# Mutating a nanobody against a DUF305 domain-containing protein

The target is a DUF305 domain-containing protein from Geodermatophilaceae.

Target sequence: MILGDELRELPGPQHDGGPDTAADLRKMALHLETAAVLEMKARRTTDPAQVATLRRRAEQRRRQAARLRARLAASGAAVPGPVRSR

Starting nanobody, numbered sequentially along the chain: EVQLVESGGGLVQPGGSLRLSCAASGFLFLFYAMSWVRQAPGKGLEWVATIVGITGLTDYVDSVKGRFTISRDNAKKSLYLQMNSLRAEDTAVYYCAKGDLFGGYYAFDYRGQGTLVTVSS

Folding the sequences together gives this model.
Amino acid sequence: MILGDELRELPGPQHDGGPDTAADLRKMALHLETAAVLEMKARRTTDPAQVATLRRRAEQRRRQAARLRARLAASGAAVPGPVRSR
Amino acid sequence: EVQLVESGGGLVQPGGSLRLSCAASGFLFLFYAMSWVRQAPGKGLEWVATIVGITGLTDYVDSVKGRFTISRDNAKKSLYLQMNSLRAEDTAVYYCAKGDLFGGYYAFDYRGQGTLVTVSS
């Protein structure tokens, strides 16, 4: 399974929530994927009120992902880093 | 370390087809949106297509819709671009690009060395 192999490559100890760590990583990634889809829809929408709603919901998903990242980092799990300007 | 290796480019006539591949390693492939971006001679980078990892949802630049299909195989950590009905305007170096997890749908933090696609009579 893809997740099992890639999780073994991450640095850091396995904690008592090993399967919970994989589930939290998946949940974090799904929130970010959903935020990306909402931004895609916002770019293709012309109604300014609908654009604002879609982007607000995307930001809410990114905030949820950030909370999961912080929880995983506090537990000693290796987590993907935050966005950096390029 | 992140590695992205593109292949499948070449010379084709207008109306022809090519299939590009990208082998990915060094990151949790499933969790990252993957994109193809291209650079025509003397021009900047142009986003071509993106596919998200978990749901497989796709988006394309309007000029390639209906002609190009992005796909991924998460088990093989591979990204593909099927290019049909190629036009001279599609001539470019095509790059496989890894999304930045927090950077949104069109952001990327790594790309490969590229594979050249030339569409010429």

All structures and binding effects here are computational predictions, not experimental measurements.

## Trial 1: T55K

For this binder, T55K is predicted to be roughly binding-neutral. In CDR2, T55 hydrogen-bonds to target E33 through both backbone and side chain. Lysine keeps the backbone bond and rests against E33, but forms no salt bridge as the pose shifts. The threonine hydroxyl therefore seems dispensable. The starting design remains the baseline.

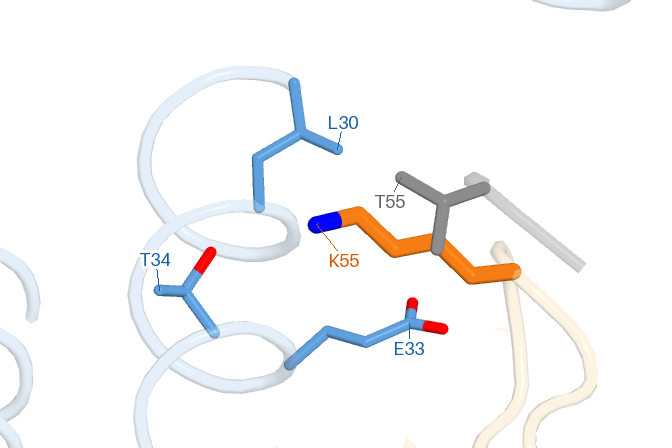
T55K, with the old side chain in gray, the new one in orange, and target L30, E33 and T34 in blue. Here and below, any dashes link polar atoms that lie close in one sampled model; only those that persist from model to model count as bonds in the text.

## Trial 2: L28V and G104A

Together, L28V and G104A are expected to leave the binder holding the target about as tightly. In CDR1, L28 lies against target E6 and L10, whereas the shorter valine finds no lasting partner. CDR3 position 104 has none before or after. The pose shifts and binder D59 leaves target M40, apparently at little net cost. Neither mutation is kept.

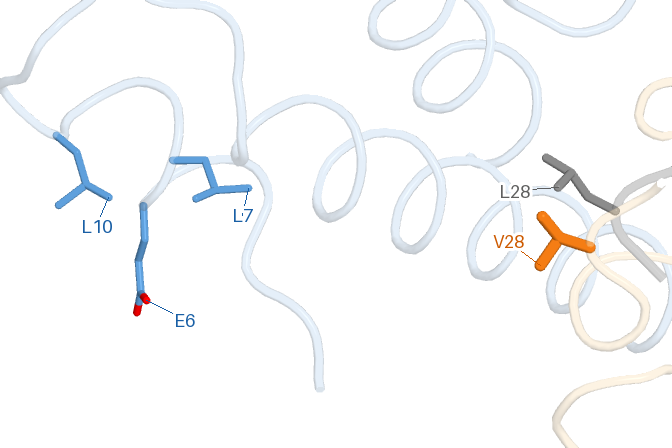
L28V beside target E6, L7 and L10.

## Trial 3: F102Y

Taken on its own, F102Y appears about binding-neutral in the predictions. In CDR3, F102 contacts target L32, R69, G81 and P82, of which tyrosine retains L32 and P82. The altered pose brings binder L28 and F31 against target P80, which may offset the loss. The baseline keeps F102.

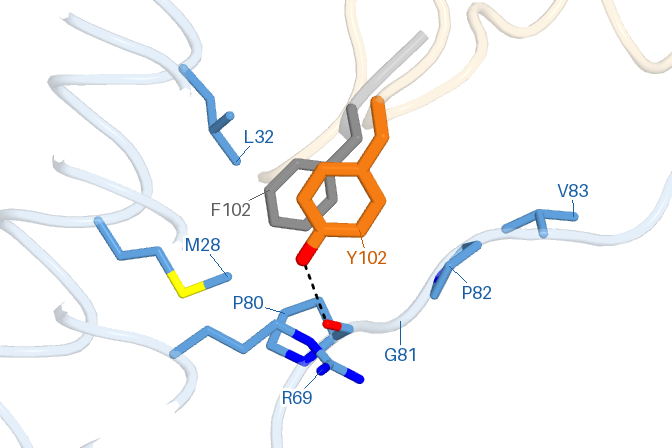
F102Y with target M28, L32, R69 and P80 through V83.

## Trial 4: L30I and T55Y

Benchmarked against the baseline, the L30I and T55Y variant ranks about equally for predicted binding. CDR1 position 30 trades contact with target L3 for a glancing touch on E6. Binder Y55 lies against target M1 and E33 and preserves the backbone bond to E33. As the binder moves, its D59 leaves target M40, and its framework residues Y60 and D62 lose their respective backbone hydrogen bond and salt bridge to target R44. Those framework links thus seem nonessential. The baseline stands.

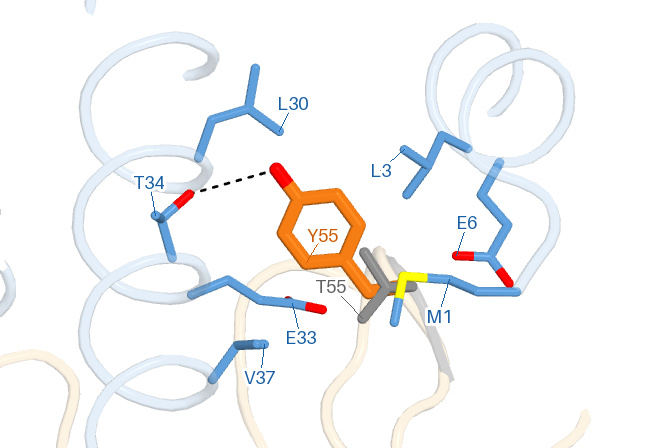
T55Y near target M1, L3, E33 and V37, with the old binder laid onto the new pose.

## Trial 5: L28F

The binder bearing L28F is predicted to engage the target about as tightly as the baseline does. In a shifted pose, the ring keeps leucine's contact with target L10 and exchanges E6 for L7. Together with the valine result, this suggests that hydrophobic side chains of various sizes suit position 28. Leucine stays.

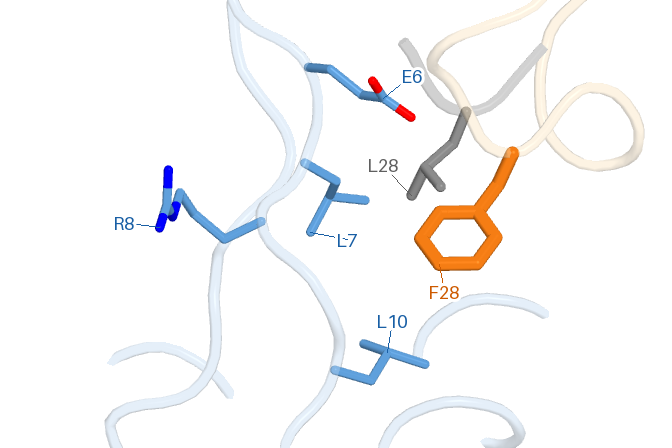
L28F beside target E6, L7, R8 and L10.

## Trial 6: D100N and Y106N

For this binder, pairing D100N with Y106N is computed to be roughly binding-neutral. Both lie in CDR3. Position 100 loses a faint contact with target V83, and N106 only brushes target R43, against which the tyrosine rests. The pose changes, but neither original contact seems to contribute much. The pair is set aside.

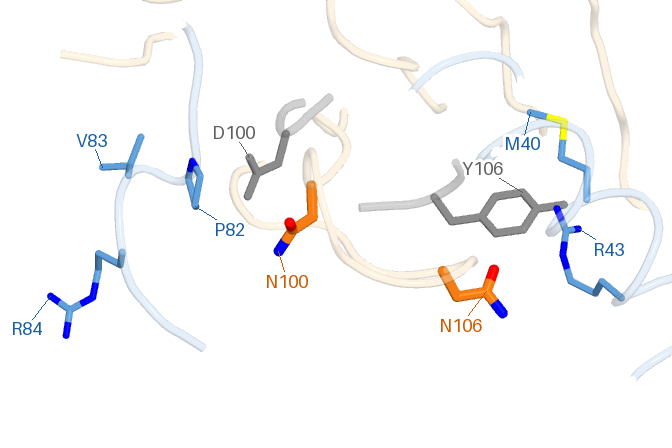
Y106N and D100N with target M40, R43, P82, V83 and R84.

## Trial 7: L28D

L28D is expected to leave the binder holding the target less tightly. The variant cannot be placed reliably on the target, so its contacts are unknown. Aspartate would, however, put a negative charge where leucine meets target E6 and L10. Repulsion from the glutamate and a poor match to the nonpolar L10 are plausible causes. The baseline keeps L28.

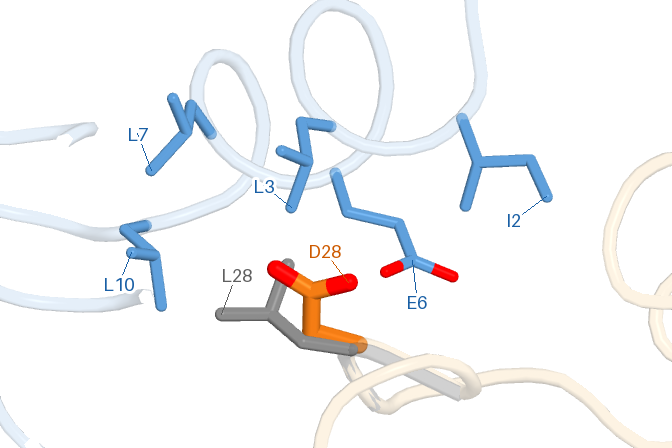
L28D laid onto the earlier design's pose, near target I2, L3, E6, L7 and L10.

## Trial 8: L28E and L30M

Taken as a pair, L28E and L30M appear to disfavor binding in the predictions. The original leucines contact target E6, L10 and L3, while the variant has no dependable pose. The result fits the idea that an acid is unwelcome near target E6, although methionine's share cannot be separated. Both mutations are dropped.

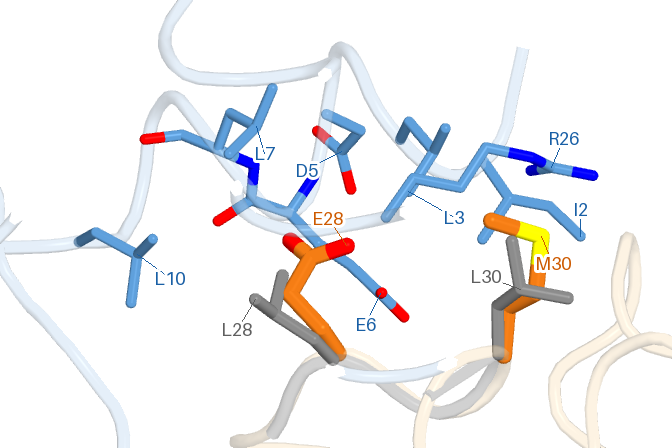
L28E and L30M laid onto the earlier design's pose, near target L3, D5, E6, L10 and R26.

## Trial 9: F102W

Benchmarked against the baseline, the F102W variant ranks far higher for predicted binding. The pose adjusts, and tryptophan retains the contacts with target L32, R69, G81 and P82 while also reaching A65 and A66. Its larger ring probably fills the space between the target's helices and loop more fully, covering nonpolar surface that neither phenylalanine nor tyrosine reaches in the starting background. This variant becomes the baseline.

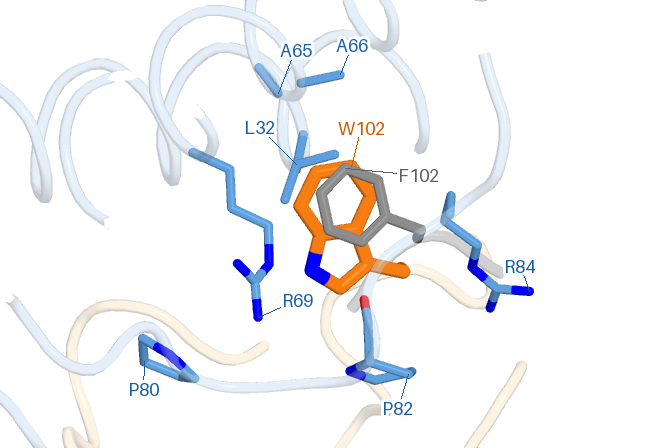
F102W among target L32, A65, A66, R69, P80, P82 and R84.

## Trial 10: G103R

The binder bearing G103R is predicted to engage the target about as tightly as the baseline does. Neither glycine nor arginine makes a persistent target contact from this CDR3 position. The pose shifts, moving binder L101 from target P80 to E33, with no evident net benefit. The baseline is unchanged.

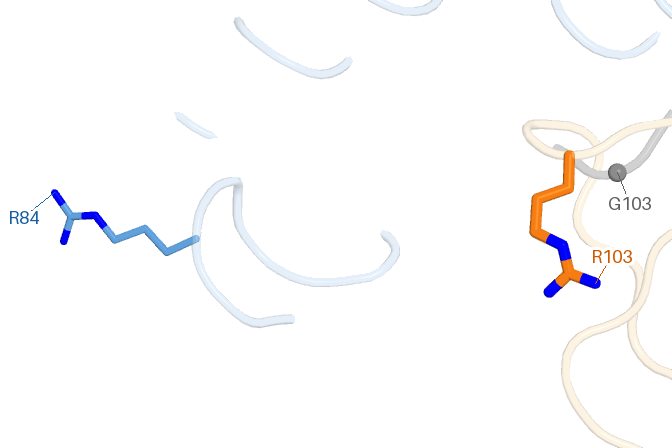
G103R with target R84.

## Trial 11: V52P

For this binder, V52P is predicted to hinder binding severely. Both valine and proline touch target E33 from CDR2, so the contacts alone do not explain the loss. The pose does shift, and proline's constrained backbone may distort the adjoining binder segment, G53 to T55, which hydrogen-bonds to E33. The mutation is discarded.

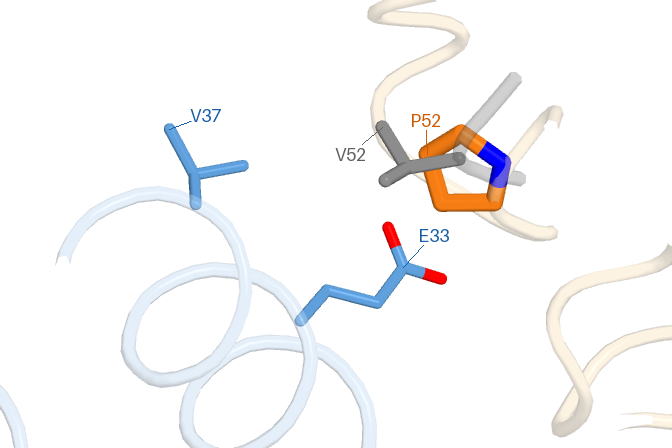
V52P beside target E33 and V37.

## Trial 12: F29H and D59A

Together, F29H and D59A are expected to leave the binder holding the target far less tightly. No reliable pose emerges. Alanine removes the CDR2 carboxylate that forms a salt bridge with target R44, and shortens a side chain that meets target M40. Binder F29 has no lasting target contact but may support the shape of CDR1. Either mutation could be responsible, and neither is kept.

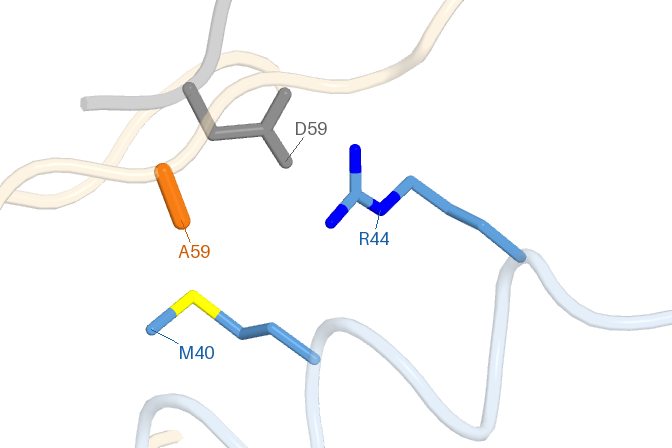
D59A beside target M40 and R44.

## Trial 13: G103R and Y105P

Taken together, G103R and Y105P appear to favor binding in the predictions. Binder R103 still has no stable partner. In CDR3, P105 keeps tyrosine's contacts with target A36 and M40 and adds E39. In the new pose, binder W47 meets target R43, binder L57 meets target M40, and binder D59 gains a salt bridge to R43.

Because G103R alone is about neutral on the same baseline, Y105P probably drives the gain, though it may need the arginine. A compact, rigid proline could seat the loop closer to the target helix. Both mutations enter the baseline.

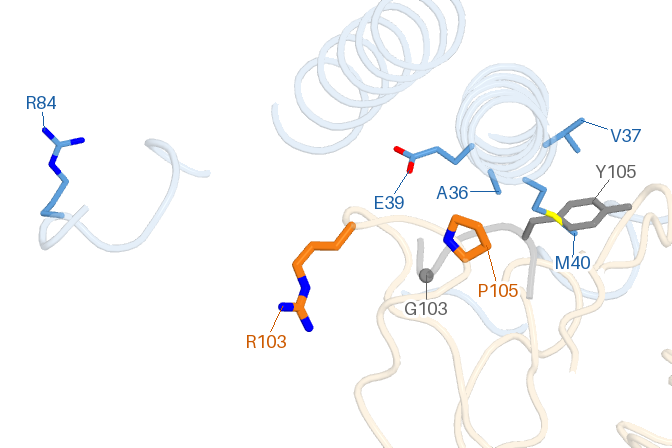
Y105P and G103R with target A36, V37, E39, M40 and R84.

## Trial 14: V52N and P105S

Benchmarked against the baseline, the V52N and P105S variant ranks far lower for predicted binding. Binder V52 now contacts target E33, V37 and M40, while P105 covers target A36, E39 and M40. The variant's placement is too uncertain to assign contacts. Polar side chains may suit this largely nonpolar patch poorly, but their separate effects are unknown. The baseline stands.

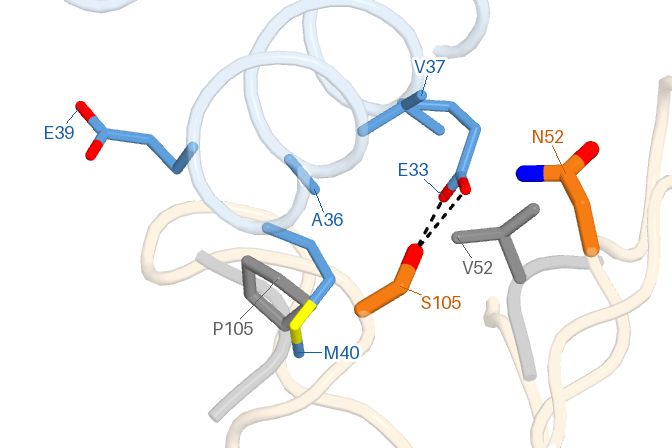
V52N and P105S with target E33, A36, V37, E39 and M40.

## Trial 15: V52L

The binder bearing V52L is predicted to engage the target more tightly than the baseline does. Leucine keeps the contacts with target E33 and M40 but loses V37. Elsewhere, binder F31 and Y32 reach target P80, and binder D59 replaces L57 against M40. Since leucine gains no new partner, the benefit may come from a better local fit or from these wider adjustments. V52L is carried forward.

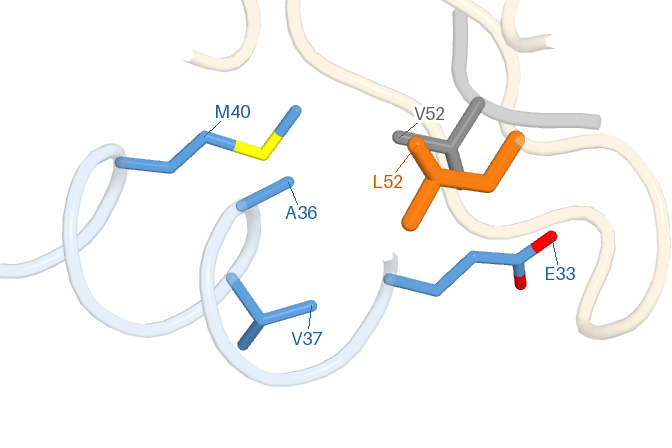
V52L beside target E33, A36, V37 and M40.

## Trial 16: D100L

For this binder, D100L is computed to be roughly binding-neutral. Aspartate has no persistent target contact here, and leucine only grazes target G81 and P82. Binder F31 meanwhile exchanges target P80 for R26. As with asparagine earlier, the result suggests that position 100 is peripheral. D100 stays.

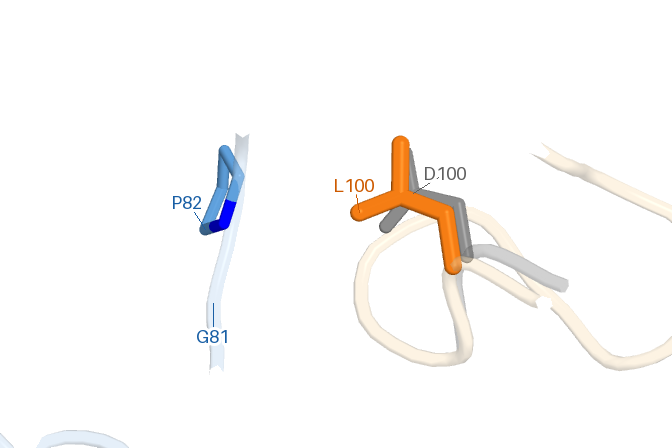
D100L near target G81 and P82.

## Trial 17: L57Q and W102Y

Together, L57Q and W102Y are expected to leave the binder holding the target about as tightly. In CDR2, glutamine settles against target V37, which leucine only skims. Binder Y102 gives up target M28, G81, P82 and V83 but holds L32, A65, A66 and R69.

Unlike the tyrosine in trial 3, this one reaches A65 and A66, so covering them may matter more than the identity of the ring. Alternatively, Q57 may compensate for a loss. The baseline keeps L57 and W102.

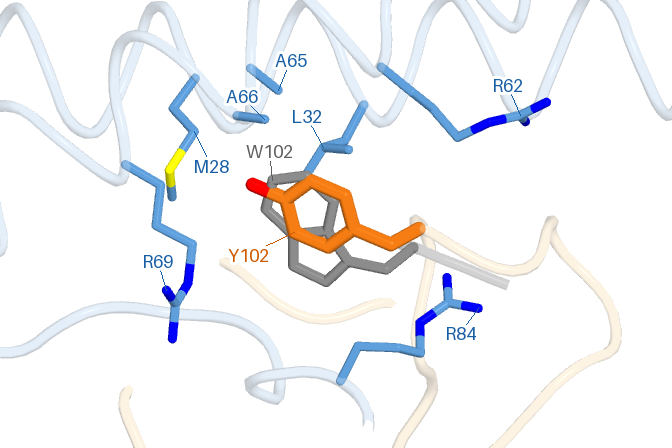
W102Y among target M28, L32, R62, A65, A66, R69 and R84.

## Trial 18: Y110N

Taken on its own, Y110N appears about binding-neutral in the predictions. This CDR3 tyrosine makes only marginal contact with target R84, and asparagine has no stable partner. Binder Y32 also leaves target P80. Both contacts seem to matter little, and the mutation is not retained.

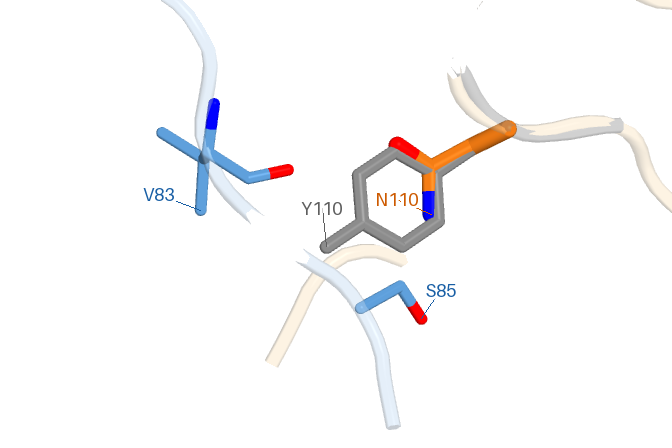
Y110N near target V83 and S85, with the old binder laid onto the new pose.

## The resulting design

The best design of the series carries V52L, F102W, G103R and Y105P. It ranks far above the start for predicted binding, and its interface is modelled with confidence.

Final sequence: EVQLVESGGGLVQPGGSLRLSCAASGFLFLFYAMSWVRQAPGKGLEWVATILGITGLTDYVDSVKGRFTISRDNAKKSLYLQMNSLRAEDTAVYYCAKGDLWRGPYAFDYRGQGTLVTVSS

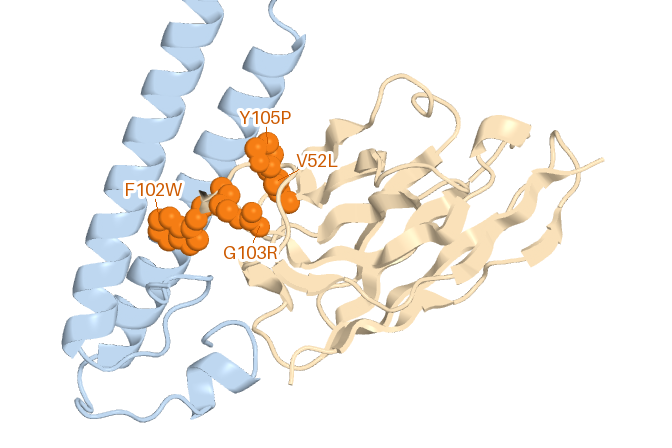
The whole final complex, with the target in pale blue, the binder in pale orange, and side chains that differ from the start as orange spheres.

## What this target wants from a binder

The predictions favor a large aromatic side chain at binder position 102, reaching target A65 and A66 as well as L32 and R69. Tryptophan gives the largest predicted gain and, in the final design, also covers target M28 and G81 through V83. Tyrosine matches it in the later background, where it is tested only alongside L57Q.

Along the target helix from E33 to R44, the predictions favor nonpolar side chains flanked by polar anchors. Leucine is the preferred residue tested at binder position 52, and proline, accompanied by R103, is preferred at 105. Both meet target M40. At one end, the backbone of binder G53 to T55 hydrogen-bonds to target E33, and binder I54 lies against target A29 and L30. At the other, binder D59 pairs with target R44, so an acid there seems worth keeping, although its contribution is not isolated.

The predictions argue against an acid at binder position 28, where hydrophobic residues are tolerated, and against proline at 52. They also strongly disfavor V52N combined with P105S, and F29H combined with D59A. The mutations tested at binder positions 55, 100, 104, 106 and 110 leave predicted binding about the same, suggesting room for variation at those sites.